# Substitutions in a two-helix minibinder against methyltransferase H

The starting design is a 63-residue minibinder that lays two helices across helices and loops of ribosomal RNA large subunit methyltransferase H from Methylocella silvestris. All structures and outcomes here are a model's predictions, plausible but untested by experiment.

Target sequence: MRLILLCVGRCKAGPETELSQRYIERANAAGRALGFPRVELREFDESRAREPALRKAAEAKTILASLSPGARLVALDESGALVSSREFSAFLGKTRDEGAPALTLAIGGADGLSGEILEAASPIVSFGRMTFPHQLVRIMAAEQLYRAMTILAGHPYHRD

Starting design: SDDEEFRRDNRKFNREALPAIEIVIDQYLAKSGYSEEEKRRKRDFMLGFFRRMLKKWEEEIAR

Predicted structure:
């Protein structure tokens, strides 16, 4: 199953981009043996519309247009169900075993995700009830994807 | 063992990641309209969260 971290807003070259990409590279390397042949980060520009609702609506169109056929859309949003790293890793494994060809984890820009994306997503998840700048949310999401690969690989704490 | 190498590699990576996270936090706060006192509180909070998150992970993989 392909894993795509889809981010609204482009980051300049620098420590955020480098760190997020380094977590994604580690997740991609670990995932190959686990049935995740590709883990990648994609980004696109925030809308320039003056109203927040119009920006979110335009960004939603771009998110939906980016989905490959049969892709599972998951939204990372503060309104989502709070999930542990174990629960998130189990969800990724289950979705892979169900035969989904891809899973896209969408992160909103500064305005967050539109209601259209939140309604289309199955599920909406959160890794914490904290509000962070979207630049930090990317780093956290990339780390969680890497962490999920290490959990599915059965590293020491998965011994039951 | 592979488990020991995995743990050492992750501790090393986390030590490298924290300075990068601090730079991202400081860049965000520098562009904000917050007072210097608010910037200090938000910086301590955000950096503390990432330190605890990565430390908790290190403890879990050490078991």
């Amino acid at each position: 199953m392909r894993l795509i971290l889809l981010c609204v807003g482009r980051c300049k070259a620098g420590p955020e981009t480098e760190l997020s990409q380094r977590y994604i590279e580690r997740a991609n390397a670990a995932g190959r043996a686990l049935g995740f042949p590709r883990v990648e980060l994609r980004e696109f520009d925030e809308s320039r519309a003056r109203e927040p609702a119009l920006r979110k609506a335009a960004e939603a169109k771009t998110i939906l247009a980016s989905l490959s056929p049969g892709a599972r859309l998951v939204a990372l949003d503060e309104s989502g169900a709070l999930v542990s790293s174990r629960e998130f890793s189990a969800f990724l494994g289950k979705t892979r075993d169900e035969g989904a060809p891809a899973l896209t984890l969408a992160i909103g820009g500064a305005d967050g995700l539109s209601g259209e994306i939140l309604e289309a997503a199955s599920p909406i998840v959160s890794f914490g009830r904290m509000t962070f700048p979207h630049q930090l949310v990317r780093i956290m999401a990339a780390e969680q994807l890497y962490r999920a690969m290490t959990i599915l690989a059965g590293h020491p704490y998965h011994r039951d | 063992s592979d488990d020991e190498e995995f743990r050492r590699d992750n501790r090393k990576f986390n030590r490298e990641a924290l300075p990068a996270i601090e730079i991202v936090i400081d860049q965000y706060l520098a562009k904000s309209g917050y007072s210097e006192e608010e910037k200090r509180r938000k910086r301590d909070f955000m950096l503390g969260f990432f330190r605890r998150m990565l430390k908790k992970w290190e403890e879990e993989i050490a078991r």

Binder helix 1 rests Phe13 against target Leu19, Arg22, Tyr23 and Arg26, while Glu16 and Asp9 pair with those arginines. Helix 2 brings Phe49 and Phe50 onto a hydrophobic patch around target Phe132 and Met140. Each design is compared with the baseline, meaning the best design so far.

## 1. V24I, E60I

Binder Val24 sits against target Pro15, Glu16 and Leu136, and binder Glu60 grazes target Tyr157. After these substitutions, predicted affinity is lower, so neither is kept. Ile24 has the same partners and Ile60 meets target Tyr157 through Arg159, but binder Asp3 loses its salt bridge to that arginine, which may contribute.

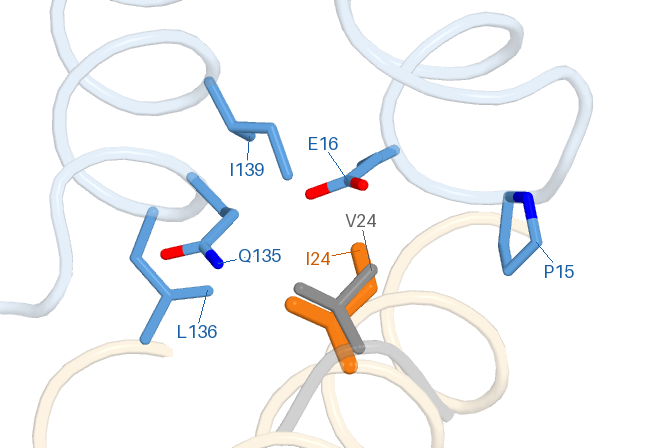
V24I beside target Pro15, Glu16 and Leu136, with the old side chain gray, the new one orange and target residues blue. Dashes in these pictures mark polar contacts in a single prediction; the text follows the consensus of the predictions, so the two can differ.

## 2. Q27R, E60I

Binder Gln27 and Glu60 only brush target Pro15 and Tyr157, respectively. Under this pair, modelled affinity hardly moves, and the baseline stands. Arg27 pairs with target Glu16, while Ile60 finds no lasting partner. Losing the binder's Asp3 salt bridge may offset the new one.

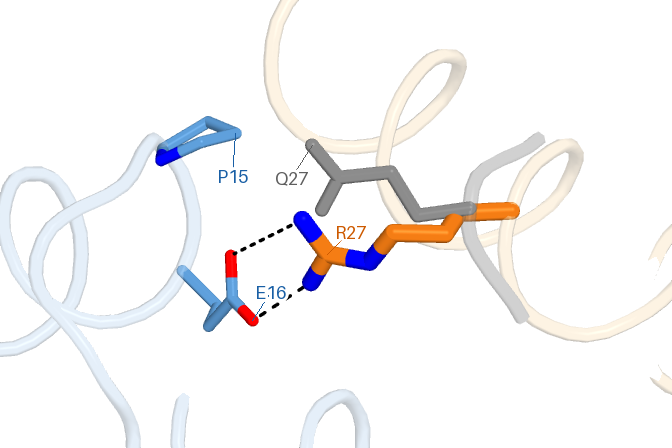
Q27R beside target Pro15 and Glu16.

## 3. Q27R

Here only binder Gln27, near target Pro15, changes. Scoring it suggests essentially unchanged binding, and it is not kept. Arg27 again bridges to target Glu16 while the bridge to target Arg159 disappears, plausibly an even trade.

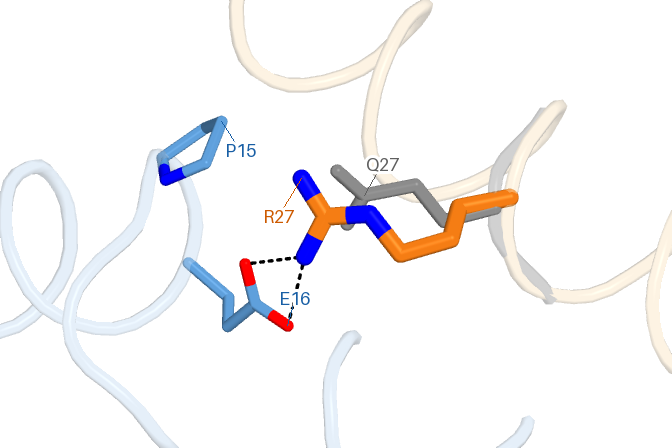
Q27R with target Pro15 and Glu16.

## 4. F45Y

Binder Phe45 leans on target Met130. After F45Y, computed affinity is about the same, so phenylalanine stays. Tyr45 keeps that contact and adds target Phe132, suggesting that the site tolerates a hydroxyl without rewarding it.

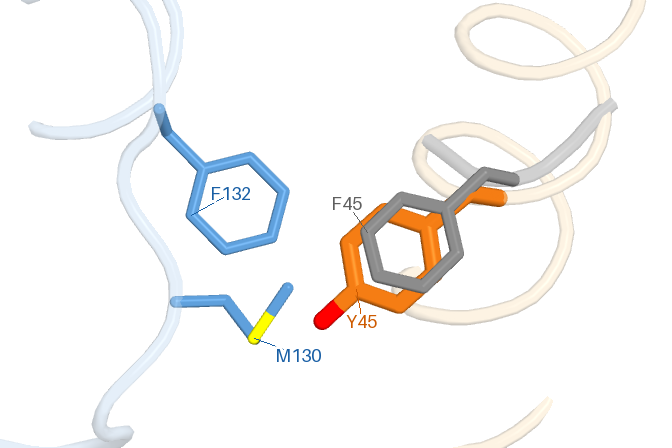
F45Y beside target Met130 and Phe132.

## 5. V24I, W57I, R63Q

Alongside Val24, this changes binder Trp57, which covers target Arg147, Thr150, Ile151 and Tyr157, and binder Arg63, which skims target Pro156. Predicted affinity holds roughly level, and the baseline stands. The binder repositions: Ile24 reaches target Pro133 and Gln135, Ile57 meets target Tyr23, Arg26, Tyr146 and Tyr157, and Gln63 is free. The new packing may compensate for the old.

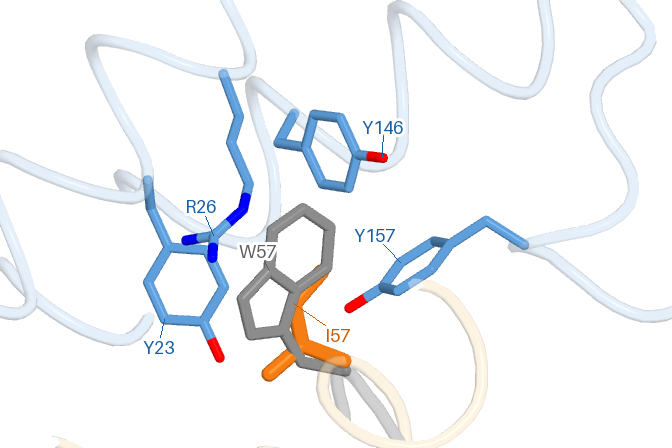
W57I among target Tyr23, Arg26, Tyr146 and Tyr157, with the old binder overlaid on the new pose.

## 6. V24I, W57I

The same two packing residues change, with binder Arg63 left alone. Scoring suggests similar binding to the baseline, which remains. Both isoleucines find the same partners as in design 5, again in a shifted pose, so R63Q apparently matters little.

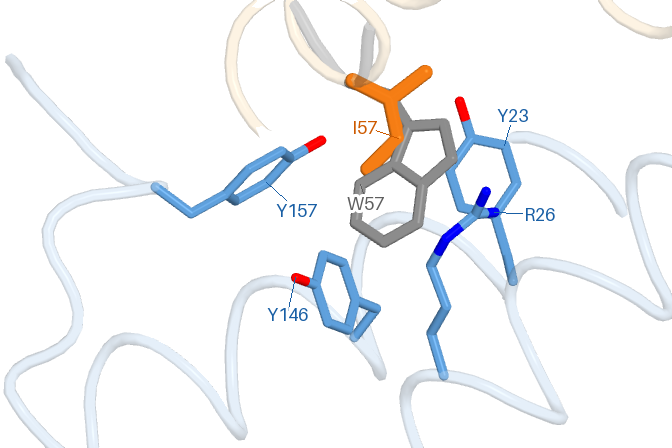
W57I near target Tyr23, Arg26, Tyr146 and Tyr157, with the old binder superimposed on the new pose.

## 7. V24I, Q27R, E60I

Binder Val24 and Gln27 adjoin target Pro15, and binder Glu60 borders target Tyr157. With all three replaced, expected affinity is lower, and the set is dropped. Arg27 pairs with target Glu16 and Ile60 touches target Pro156, but binder Phe13 leaves target Leu19. Comparison with design 2 suggests that the bulkier Ile24 is a liability in this background.

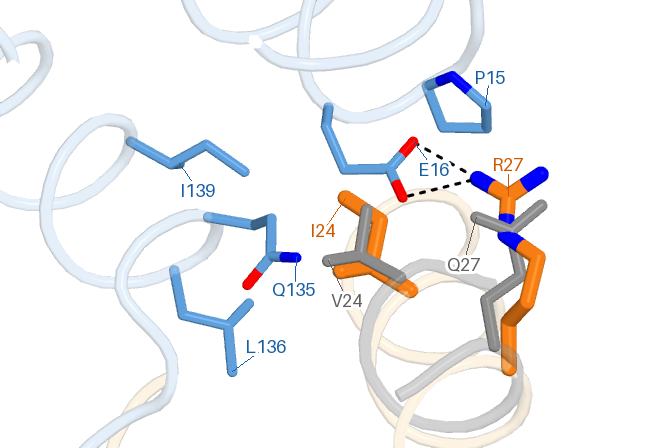
V24I and Q27R beside target Pro15, Glu16 and Leu136.

## 8. F6M, F13W, E16Y

Binder Phe6 lies on target Thr150 and His155, Phe13 nests by target Tyr23, and binder Glu16 pairs with target Arg22. Under these substitutions, modelled affinity moves downward, so none is kept. In a shifted pose, Met6 has no stable partner, and Trp13 and Tyr16 reach target Pro15. Lost aromatic packing and lost charge pairing are both plausible causes.

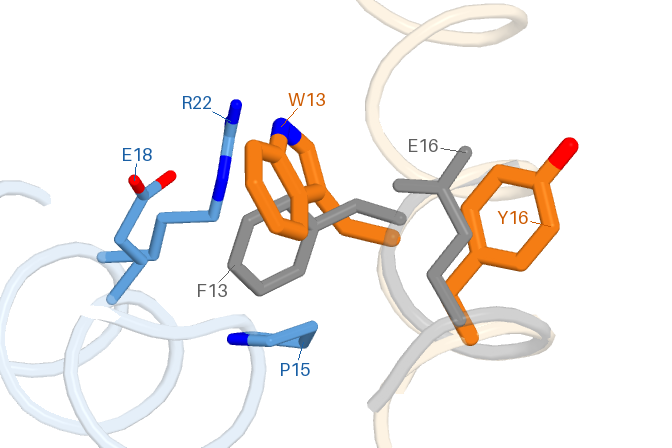
F13W and E16Y near target Pro15, Glu18 and Arg22, with the old binder overlaid on the new pose.

## 9. N10Q, W57F

Binder Asn10 hydrogen-bonds to target Tyr146, and Trp57 spans the surface between target Arg147 and Tyr157. Scoring this pair suggests poorer binding, and the baseline stands. Gln10 keeps the bond, but Phe57 retains only target Tyr157. Shrinking position 57 is tolerated in design 6, so size alone seems an incomplete explanation, and the longer glutamine may contribute.

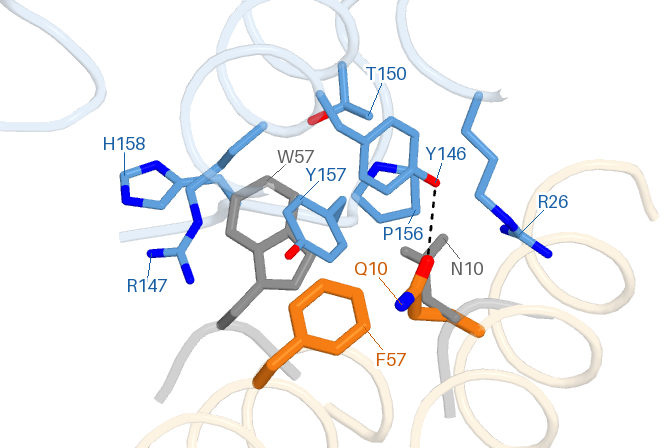
W57F and N10Q among target Tyr146, Arg147, Thr150 and Tyr157.

## 10. F6Q, V24I, I25S

Binder Phe6 contacts target Thr150 and His155, while binder Val24 and Ile25 share target Leu136. After these substitutions, predicted affinity is about the same, and none carries forward. Gln6 disengages, Ser25 scarcely reaches the target, and Ile24 gains target Pro133 and Gln135 as the binder shifts. The contacts do not explain why this costs so little.

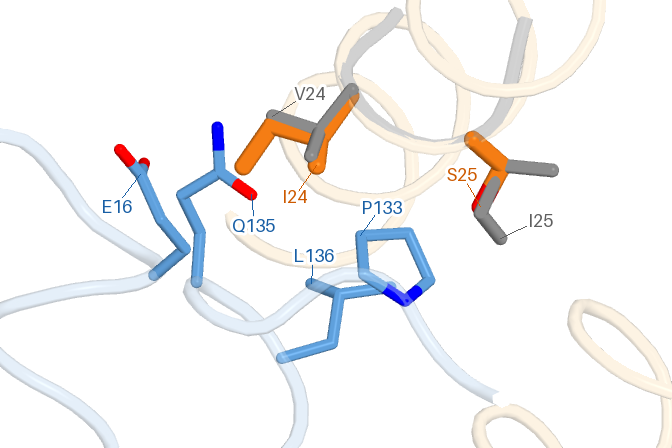
V24I and I25S near target Pro133, Gln135 and Leu136, with the old binder overlaid on the new pose.

## 11. V24I, Q27R, K56E

Binder Val24 and Gln27 lie by target Pro15, whereas binder Lys56 has no regular partner. Under this trio, computed affinity moves slightly upward, making it the new baseline. Ile24 keeps valine's partners, and Arg27 engages target Pro15 and Glu16. Glu56 makes no lasting contact, but its negative charge may suit the region around target Arg159.

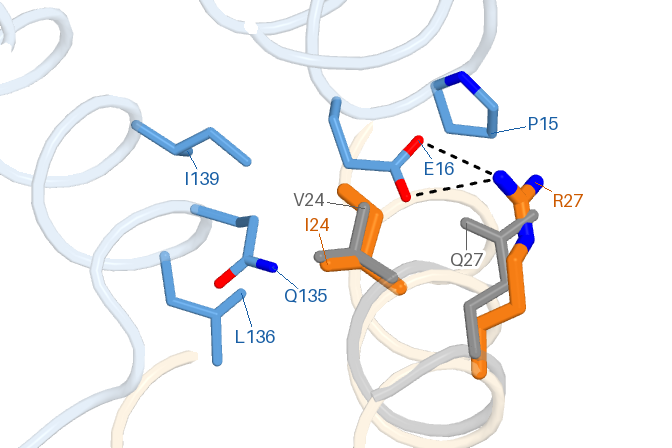
V24I and Q27R with target Pro15, Glu16 and Leu136.

## 12. F6L, K31D, M53K

Binder Phe6 covers target Thr150, His155 and Pro156, Lys31 sits near target Lys12, and Met53 rests on target Glu143. Scoring suggests far poorer binding, so all three substitutions are dropped. Asp31 gains a salt bridge to target Lys12, but Leu6 keeps only target His155, and Lys53 approaches target Arg147. Repulsion and lost packing probably outweigh the bridge.

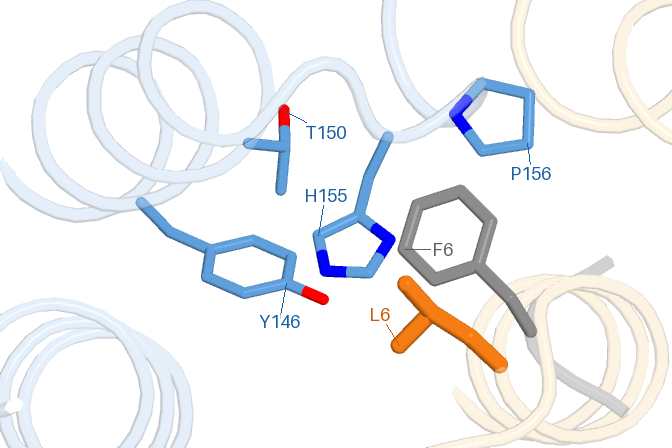
F6L beside target Thr150, His155 and Pro156.

## 13. N10S, I24V, F45W

Binder Asn10 bonds to target Tyr146, Ile24 contacts target Pro15, Glu16 and Leu136, and binder Phe45 touches target Met130 and Phe132. After these substitutions, modelled affinity is lower, and the baseline stands. Ser10 and Val24 preserve their positions' contacts, but Trp45 lacks target Phe132 and binder Phe6 leaves target His155 and Pro156. Looser packing against these loops may be responsible.

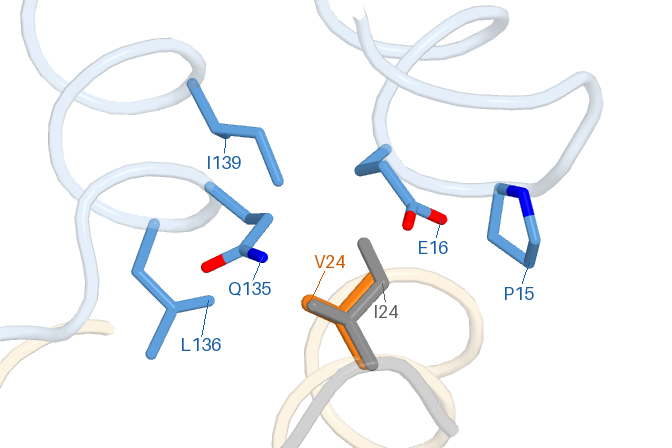
I24V beside target Pro15, Glu16 and Leu136.

## 14. D9E, E60D

Binder Asp9 pairs with target Arg26, and Glu60 lies against target Tyr157. Under these substitutions, predicted affinity drops sharply, and neither is kept. Glu9 holds its bridge and Asp60 pairs with target Arg147, but binder Phe6 and Phe13 both lose contacts. Even with charge preserved, altered side-chain lengths may pull the aromatic residues out of register.

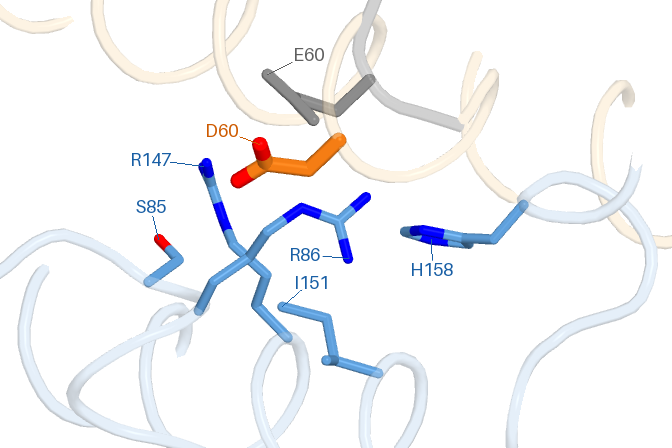
E60D near target Arg86, Arg147 and His158, with the old binder overlaid on the new pose.

## 15. I24V

Binder Ile24, against target Pro15, Glu16 and Leu136, returns to valine. Scoring suggests slightly better binding, so the baseline now carries only Q27R and K56E. Val24 keeps the same partners, while binder Ile21 and Ile23 regain target Ile139 and Pro15, respectively. The smaller side chain may let its neighbors settle closer.

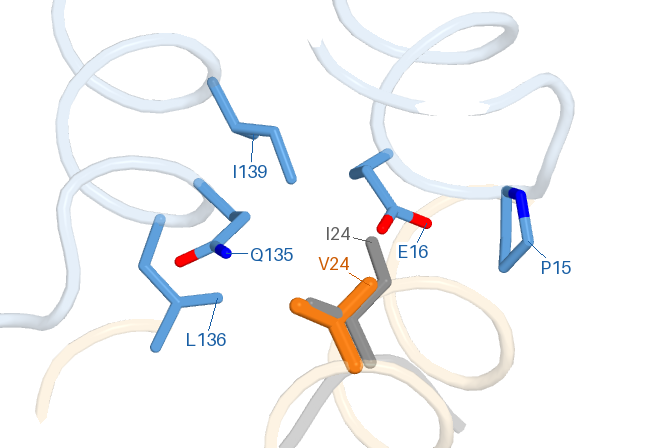
I24V with target Pro15, Glu16, Leu136 and Ile139.

## 16. A20I, I61M

Binder Ala20 lightly touches target Pro15 and Leu19, and binder Ile61 rests on target Tyr157. After both substitutions, expected affinity is about the same, and neither is kept. Ile20 fills space by target Pro15, Glu16 and Leu19, while Met61 meets target Pro156. Binder Ile21, Ile23 and Val24 lose contacts, so packing seems merely redistributed.

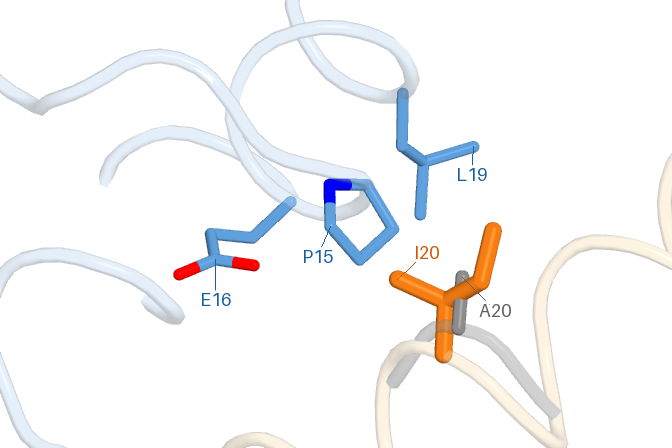
A20I beside target Pro15, Glu16 and Leu19.

## 17. V24I, W57I

Binder Val24 contacts target Pro15, Glu16 and Leu136, and binder Trp57 covers target Arg147, Thr150 and Tyr157. Under this pair, predicted affinity moves upward, and both are kept. Ile24 has the same partners and Ile57 retains only target Tyr157, while binder Phe6 gains target Pro156 and Asn10 gains target Arg26 and Tyr157. Only W57I separates this from design 11, so removing the indole may help helix 1 seat itself. Context matters, since the pair is neutral in design 6, without Arg27 and Glu56.

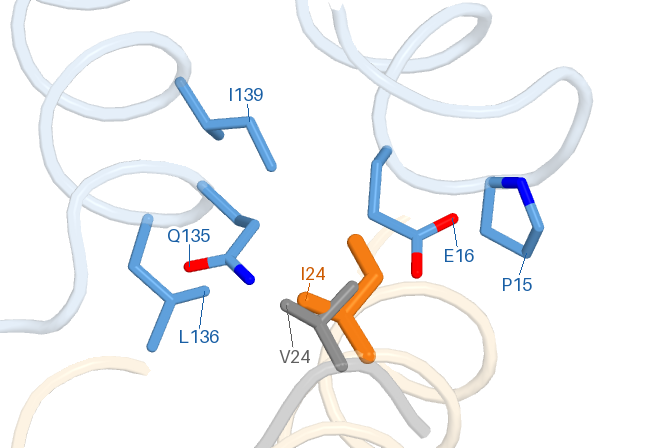
V24I beside target Pro15, Glu16 and Leu136.

## What the predictions favor

Design 17 is the best overall. It carries V24I, Q27R, K56E and W57I and is predicted to bind far better than the start, with a confidently modelled interface.

Final design: SDDEEFRRDNRKFNREALPAIEIIIDRYLAKSGYSEEEKRRKRDFMLGFFRRMLKEIEEEIAR

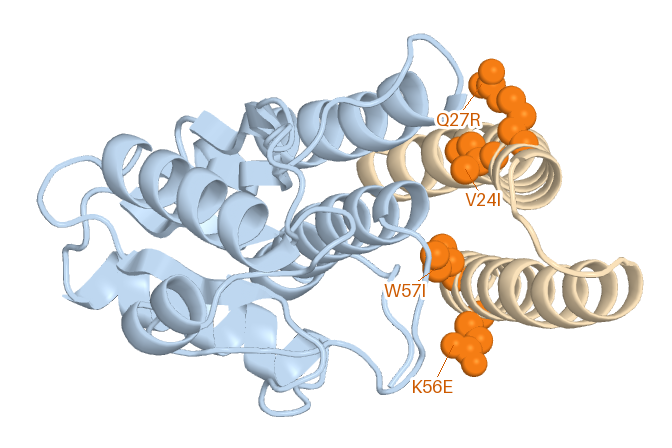
The final complex, with the target pale blue, the binder pale orange and side chains that differ from the start as orange spheres.

The predictions favor a hydrophobic face edged with complementary charges. Binder Phe6 covers target Thr150 and the His155 loop, Phe13 sits by target Leu19 and Tyr23, and binder Phe45, Met46, Phe49 and Phe50 surround target Phe132. Binder Asp9 and Glu16 pair with target Arg26 and Arg22, Asn10 bonds to target Tyr146, and Arg27 meets target Glu16. Position 24 takes valine or isoleucine, and isoleucine at 57 is favored alongside Arg27 and an acidic residue 56.

The predictions argue against a positive charge near target Arg147, and for caution with side-chain length at binder positions 9, 10 and 60 or added bulk at 13 and 16. Each of those warnings comes from combined substitutions, so no single change can take the blame.